How does a small protein grip a surface that mixes backbone groups in need of hydrogen bonds, oily side chains in need of cover, and charges already well served by water? That is the problem posed by this site on Testis-expressed protein 30 from Clupeocephala.

The target sequence: MNFRHLMSLAHSVARSGFLCLRFTCKGLNLTYRVSAYRAVVEYLKALEKFPVKNIFLGGRSMGARAAVALARQLCAEDEEAVQGVLCVSFPLHPPGQTHMYSQRSGDLQALSHVPVLFVSGTADNMCEQKLLEKVVAQIKTSSAVHWVEGASHGLTVTGRNEELVLTEVNSVILAWIQEHV

The starting binder, 68 residues long: MKIIAQLIISVKDGKFLYYINVSVDGEDTFYLLKEKLFYKAKKILLKMGNLVILDKEEEPSGRIIEID

The two are predicted to dock like this:
């Protein structure tokens, strides 16, 4: 699910008239991923003759954390820098360590002016549903959560066709992006 | 026949590697480009500033063709 979901999403977004750019960065170090992500954003903006009107940041799991952290940095400098953030399977806590959710929600709590969409599975052992809903209720900016019933951290649902899950997720994300342009 | 092209930047050791991923009926080929060719591709694909940037965990792999 992991690689196919982001690939499928990127194709859907591109077909809808958005330029979807993907970047890759190996490593578990969040600080490094954020600095790499920022370097990519700055490079793309520096090459643009015309103003970039709508920028969405996103990612899955650790990539979602990187997107939120970067959005916080950019919006502290320019409130209109980012039009929205996409968090696919946000890893709110390690498996079996729900008490650690507060340590991973700090960048979310610091966001302002940036809408956030979460797409997460109700069976995700790194994102307990009640805890994410608690965090979302405390976020200072507009936020929405789409729960994929029975889905794991990889957005897989036992007994459900993977293509149907992809279609559900891509439709929600695309509609949300279009609402925020 | 369905052809989809997407831009990829891989960040390694503080440097950028530039790719275009071309999918033909779901089969991917990755073209490793020099920056100025990537810039031309960017200009063609970016029309009016609607940009989605995704943090993706996996590097380009499989069929990779280097363009001089």
């Amino acid at each position: 699910m992991n690689f196919r979901h982001l690939m499928s999403l990127a194709h859907s977004v591109a077909r809808s008239g958005f330029l979807c750019l993907r970047f890759t960065c190996k490593g578990l170090n969040l600080t490094y991923r954020v600095s790499a992500y920022r370097a990519v954003v700055e490079y793309l903006k520096a090459l643009e003759k015309f103003p970039v009107k709508n920028i969405f940041l996103g990612g899955r799991s650790m990539g979602a954390r990187a997107a939120v952290a970067l959005a916080r940095q950019l919006c502290a400098e320019d409130e209109e820098a980012v039009q929205g953030v996409l968090c696919v399977s946000f890893p709110l806590h390690p498996p079996g360590q729900t008490h650690m959710y507060s340590q991973r929600s700090g960048d979310l709590q610091a966001l302002s002016h940036v809408p956030v969409l979460f797409v997460s599975g109700t069976a995700d052992n790194m994102c307990e549903q009640k805890l994410l809903e608690k965090v979302v209720a405390q976020i200072k900016t507009s936020s929405a959560v789409h729960w994929v019933e029975g889905a794991s951290h990889g957005l897989t649902v036992t007994g459900r066709n993977e293509e149907l899950v992809l279609t559900e997720v891509n439709s929600v994300i695309l509609a949300w992006i279009q609402e925020h342009v | 026949m369905k052809i989809i092209a997407q831009l990829i930047i891989s960040v390694k050791d503080g440097k950028f590697l530039y790719y275009i991923n071309v999918s033909v009926d779901g089969e991917d080929t990755f073209y490793l480009l020099k920056e100025k060719l990537f810039y031309k591709a960017k200009k063609i694909l970016l029309k009016m500033g609607n940009l989605v940037i995704l943090d993706k965990e996996e590097e380009p792999s499989g069929r990779i063709i280097e363009i001089d």

The binder pairs its first and fourth strands with target strands and lays a helix alongside. Each step edits the template, meaning the best binder so far. Every structure and binding effect described here is predicted by computation, not measured.

What happens when the starting binder takes E35Q, L51F and D55R?

Prediction: The calculation strongly disfavors the set and gives no reliable pose. In the template, binder E35 hydrogen-bonds to target Y43, binder L51 touches target L19 and L44, and binder D55 forms a salt bridge with target R33. Setting arginine beside arginine could be costly, but no edit can be blamed alone. The template stays.

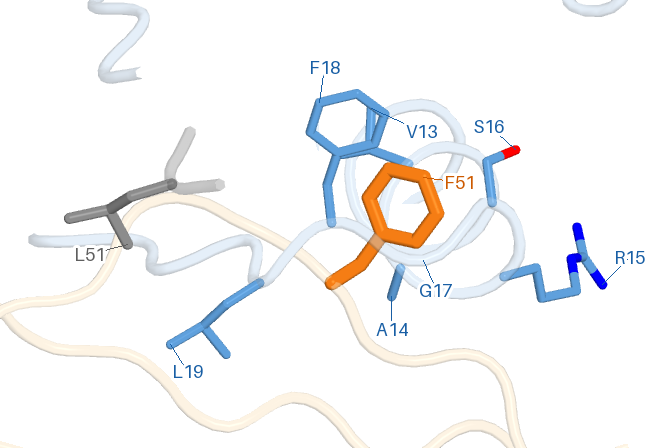
L51F, laid onto the template's pose near target F18 and L19, with the old side chain gray, the new one orange and target residues blue. Only one of the repeated predictions is pictured each time, with dashes for its possible hydrogen bonds; some don't hold up in repeat predictions, and the text doesn't count them.

How do V11M, K42E and E59Q fare?

Prediction: They are disfavored and dropped. The variant cannot be placed with confidence, so only the old contacts offer clues: binder V11 meets target A36, binder K42 pairs with target E48, and binder E59 hydrogen-bonds to target T24. Methionine may crowd its neighbors, and the charge reversal may turn attraction into repulsion.

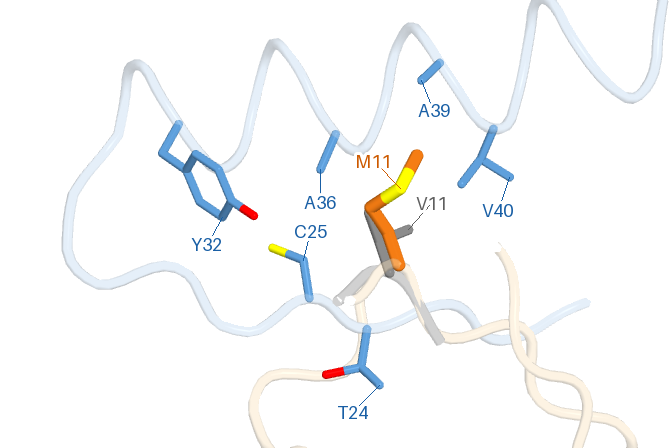
V11M beside target T24, Y32 and A36.

What about F16V, L51Q and E59G?

Prediction: This combination is heavily disfavored, leaving the template unchanged. Binder F16 had covered target A39, V40 and Y43, binder L51 had sat between target leucines, and binder E59 had touched target T24 and K26. Lost hydrophobic cover is a plausible cause, though there is no dependable pose to check.

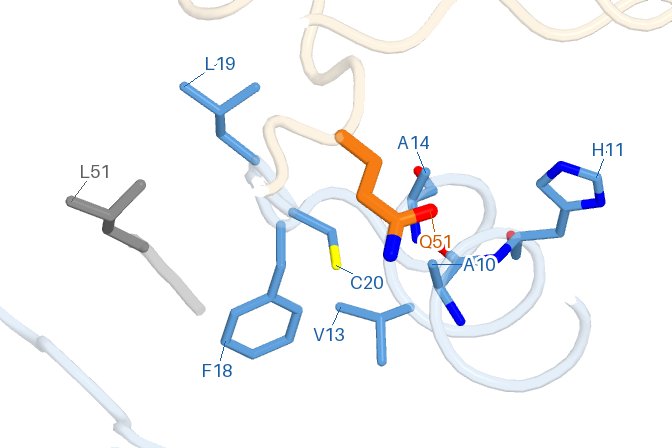
L51Q, laid onto the template's pose near target F18, L19 and C20.

What follows from F16L with L54V?

Prediction: The pair is strongly disfavored and set aside, with no trustworthy pose. Both edits keep an oily side chain but shrink it: binder F16 loses the ring that lay against the target's helix, and binder L54, which reached target C20 and G58, is shortened. Shape may matter as well as hydrophobicity.

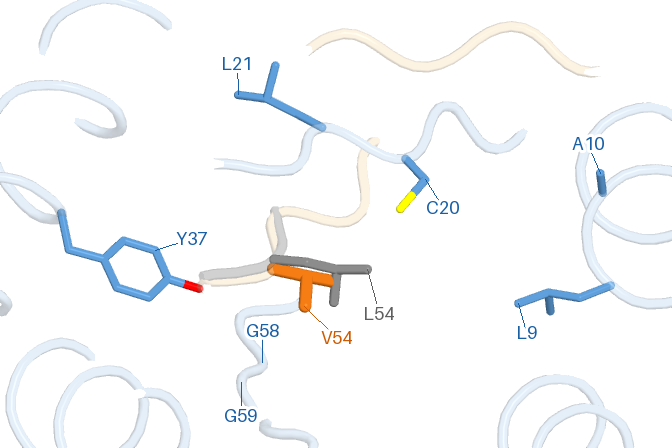
L54V near target C20, L21 and G58.

And if F16L comes with V11L and G49Q?

Prediction: The calculation disfavors this too, and the template stands. The new contacts are uncertain. Leucine enlarges binder position 11 next to target A36, while glutamine replaces a flexible binder glycine whose backbone bonds to target K53 and N54. F16L is again suspect, but its effect is not isolated.

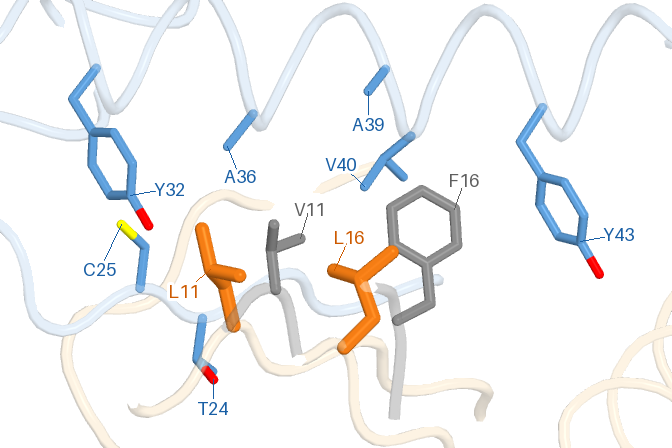
V11L and F16L facing target A36, V40 and Y43.

What do A5I, V52I and L54V do together?

Prediction: The calculation is about indifferent, so they are not kept. Binder I5 only grazes target H11. Binder I52 trades target V13 and C20 for I177, and binder V54 trades target C20 for M7. Both keep their backbone hydrogen bonds, which may explain the tolerance. L54V is thus acceptable in this company, adding to the suspicion on F16L.

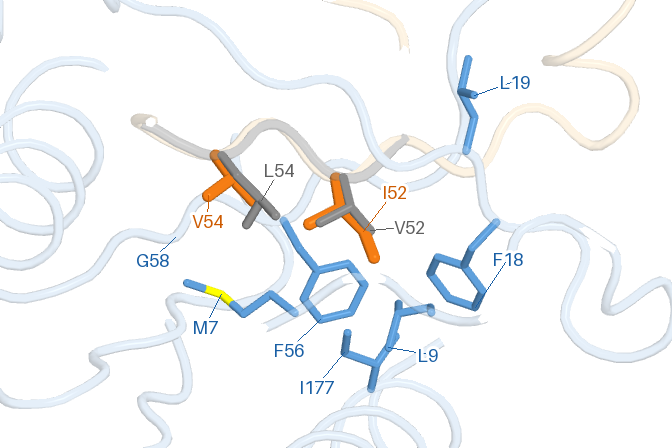
V52I and L54V among target M7, F18, F56 and I177.

How does the binder respond to Q6P and I53K?

Prediction: These are strongly disfavored and discarded, and no convincing complex emerges. Binder Q6 had hydrogen-bonded to target R22, and binder I53 had nestled among target Y37, V41, L44 and L57. Proline tends to disrupt strands, and lysine would bring a charge into oily surroundings, so either could be responsible.

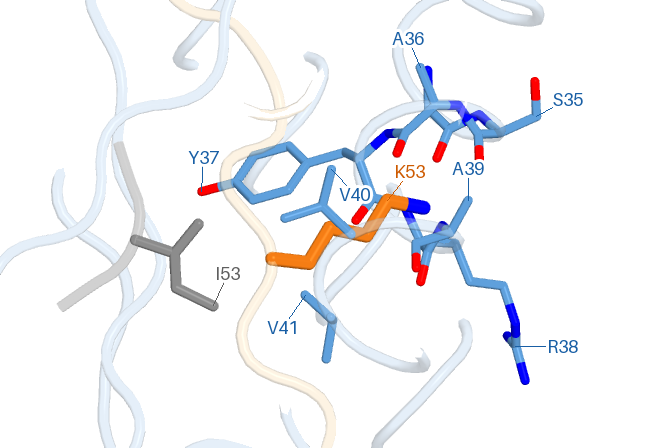
I53K, laid onto the template's pose near target Y37, V40 and V41.

What comes of K2E with Q6S?

Prediction: The calculation strongly favors the pair, which enters the template. Binder K2 had no steady partner, whereas E2 forms a salt bridge with target R15. Binder S6 keeps the hydrogen bond to target R22 and touches target C20 instead of A10, while binder L7 gains a backbone bond to that cysteine. Matched charges and longer strand pairing may both contribute.

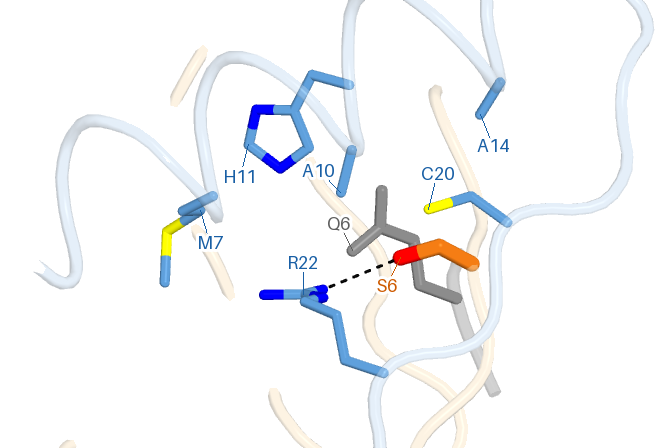
Q6S with target A10, C20 and R22.

Where do D28E and D55A lead?

Prediction: The result is roughly neutral, and the template is retained. Binder E28 meets target M7 and H11 just as aspartate did. Binder A55 still rests against target F23, Y37 and G63 but loses the salt bridge to target R33. Binder E57 switches from target R60 to R33, perhaps compensating.

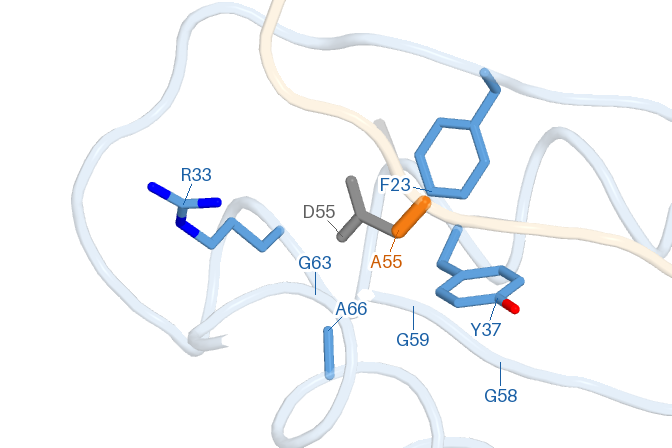
D55A near target F23, R33 and Y37.

What is the effect of I8H and K56D?

Prediction: They are favored, and both are carried forward. Binder D56 forms a salt bridge with target R22, which lysine could not do. Binder H8 extends the old contact with target R22 to F23 and T24, adding hydrogen bonds to target T24 and the R22 backbone. These gains seem to outweigh the bonds that binder S6 and N21 lose to that arginine.

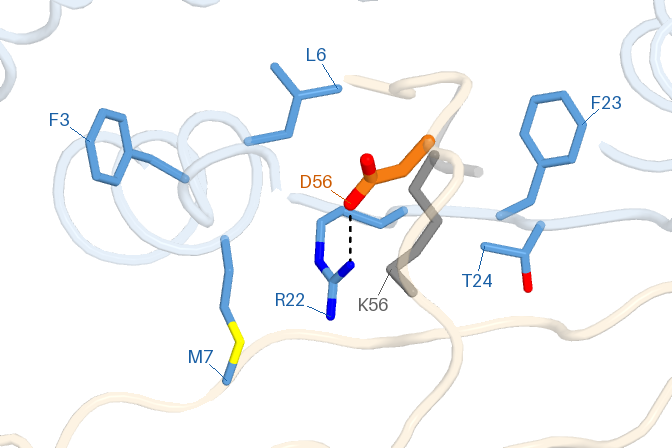
K56D beside target L6, R22 and F23.

How do V11A and D55S compare with this template?

Prediction: They are disfavored by a wide margin and left behind. Binder A11 loses valine's backbone bond to target T24 and its contact with target C25, touching target L19 instead. Binder S55 holds target R33 by a hydrogen bond in place of the salt bridge. Since alanine was tolerated at binder position 55, disturbed pairing at position 11 seems the likelier cause.

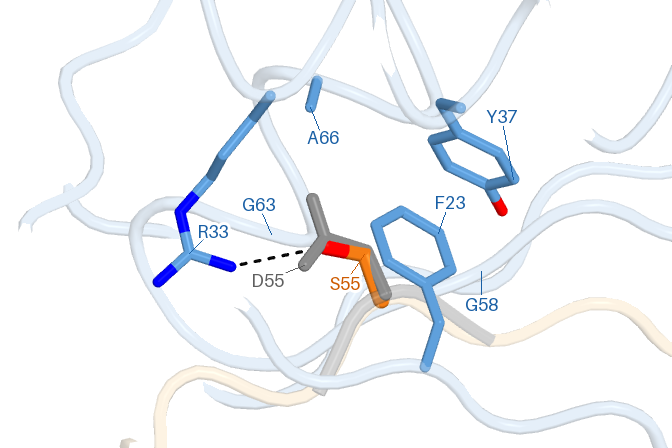
D55S with target R33, Y37 and G63.

What if the edits are Y18F and I53Y?

Prediction: The calculation disfavors them, so the template holds. Binder F18 still touches target Y43, and binder Y53 adds target V40 and I55 to its existing neighbors. However, binder H8, I9 and S10 lose interactions with target R22, Y43 and T24, respectively. The larger ring may be accommodated at the first strand's expense.

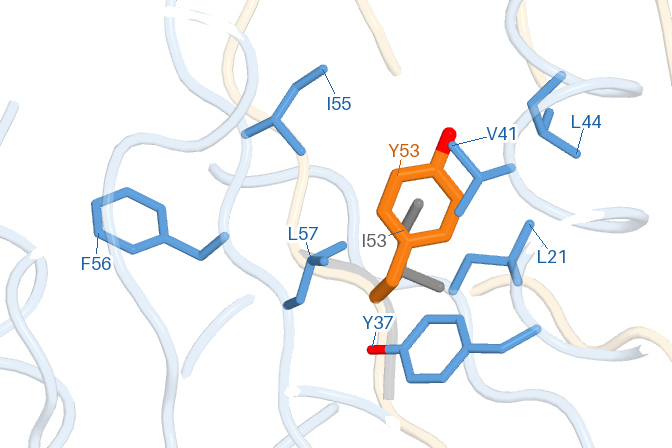
I53Y among target Y37, V41, L44 and L57.

How does the trio L7A, S10V and K42L do?

Prediction: It is favored and becomes part of the template. Binder position 42 moves from target L44 and L47 to target L19 and F50, an oily patch that should suit leucine. Binder A7 gives up target L19 but keeps its backbone bonds, and binder V10 loses serine's hydrogen bond to target T24. Better helix packing is one reading, though the credit cannot be divided.

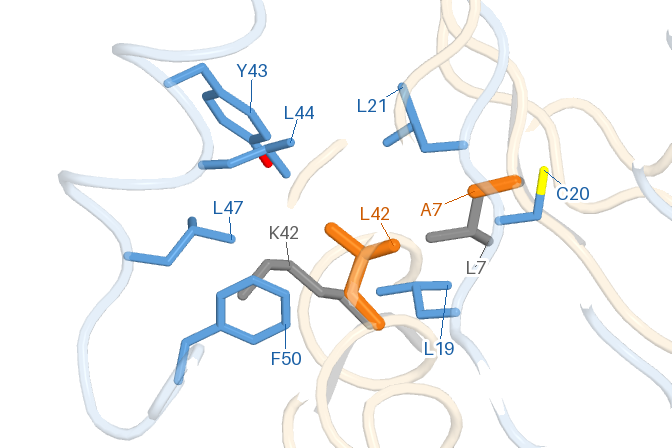
K42L and L7A near target L19, L21 and F50.

What results from E35G and L54S?

Prediction: This step is disfavored and not adopted. Binder G35 loses both the hydrogen bond and the packing with target Y43. Binder S54 keeps its backbone bonds but no longer reaches target L6, L9, C20 or R22. Either loss could matter, and glycine may also loosen the binder's helix.

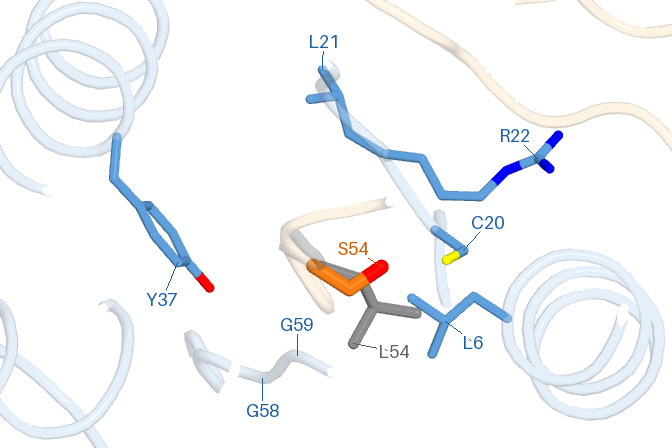
L54S with target L6, C20, R22 and G58.

What does the calculation make of V11W and L45Y?

Prediction: It strongly disfavors them, and neither is kept. Binder W11 retains the backbone bond to target T24 but leaves target C25 and A36 to touch and hydrogen-bond with target Y32. Binder Y45 only brushes target L19, where leucine had packed, and binder F16 loses target Y43. The large rings apparently fit less well than the side chains they replace.

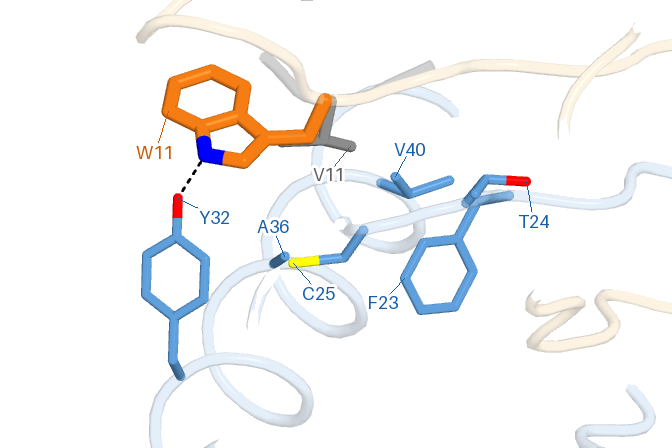
V11W beside target C25, Y32 and A36.

How about Y39V with K47A?

Prediction: Neither favored nor disfavored to any clear degree, the pair leaves the template as it is. Binder V39 still touches target L47 but loses tyrosine's hydrogen bond to the target E48 backbone. Binder K43 takes up that bond, possibly offsetting the loss. Binder position 47 only skims target G17 either way.

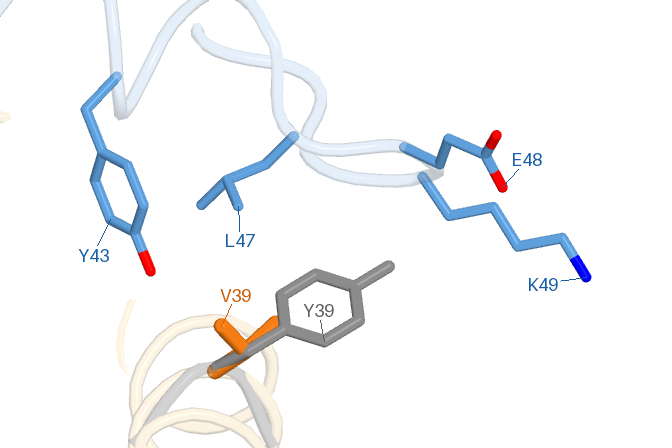
Y39V near target Y43, L47 and E48.

What happens with Y39S, L51F and I53S?

Prediction: The set is disfavored and dropped. Binder S53 gains a hydrogen bond to the target L21 backbone but gives up target L44 and L57. Binder F51 newly reaches target L21, L44 and I55, while binder S39 loses its bond to target E48. Binder L42 and L46 also lose contacts along target F50 to V52, so poorer hydrophobic packing may outweigh the gains.

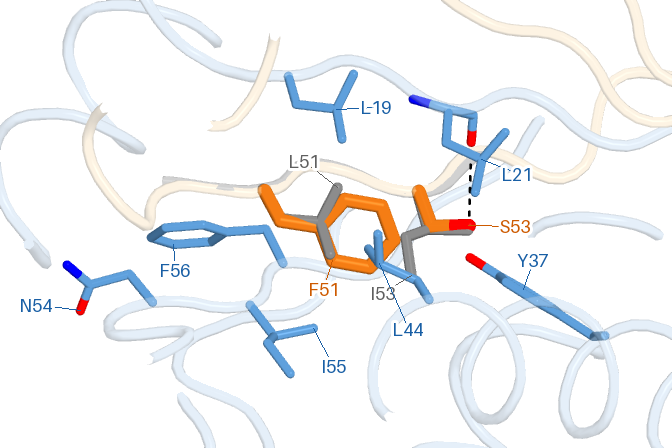
I53S and L51F among target L21, Y37, L44 and I55.

The best design overall carries K2E, Q6S, L7A, I8H, S10V, K42L and K56D. The calculation strongly favors it over the start and models its interface with confidence.

Its sequence: MEIIASAHIVVKDGKFLYYINVSVDGEDTFYLLKEKLFYKALKILLKMGNLVILDDEEEPSGRIIEID

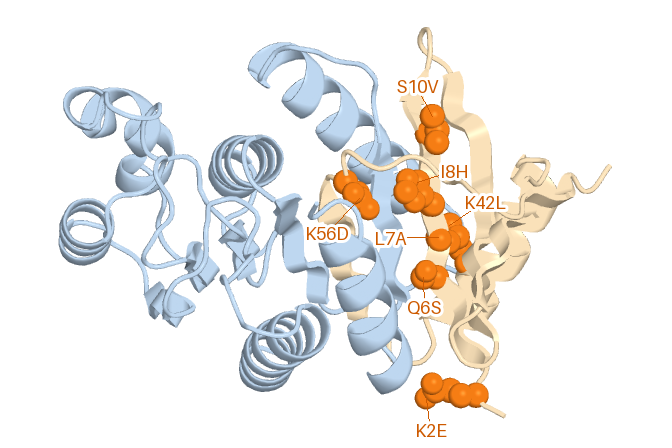
The whole final complex, with the target pale blue, the binder pale orange and side chains that differ from the start as orange spheres.

For this target, the predictions favor a binder built on backbone pairing, with binder positions 7, 9 and 11 bonding to target C20, R22 and T24, and binder positions 49 to 56 running between two target strands. The favored designs keep medium aliphatic side chains at binder V11 and L51 through L54, the binder F16 ring against the target's helix, and binder L45 on target L19, joined by binder L42 in the best design. They also gain from edit sets that put acids at binder positions 2 and 56, facing target R15 and R22, small residues at binder positions 6 and 7, and a hydrogen-bonding side chain at position 8. An acid within reach of target R33 is retained throughout them.

The changes to avoid, all inferred from combined edits, are resizing binder V11, shrinking binder F16, placing polar or aromatic side chains at binder positions 51 and 53, and putting proline in a pairing strand. An added contact is not enough to win the calculation's favor if the neighboring interface gives way.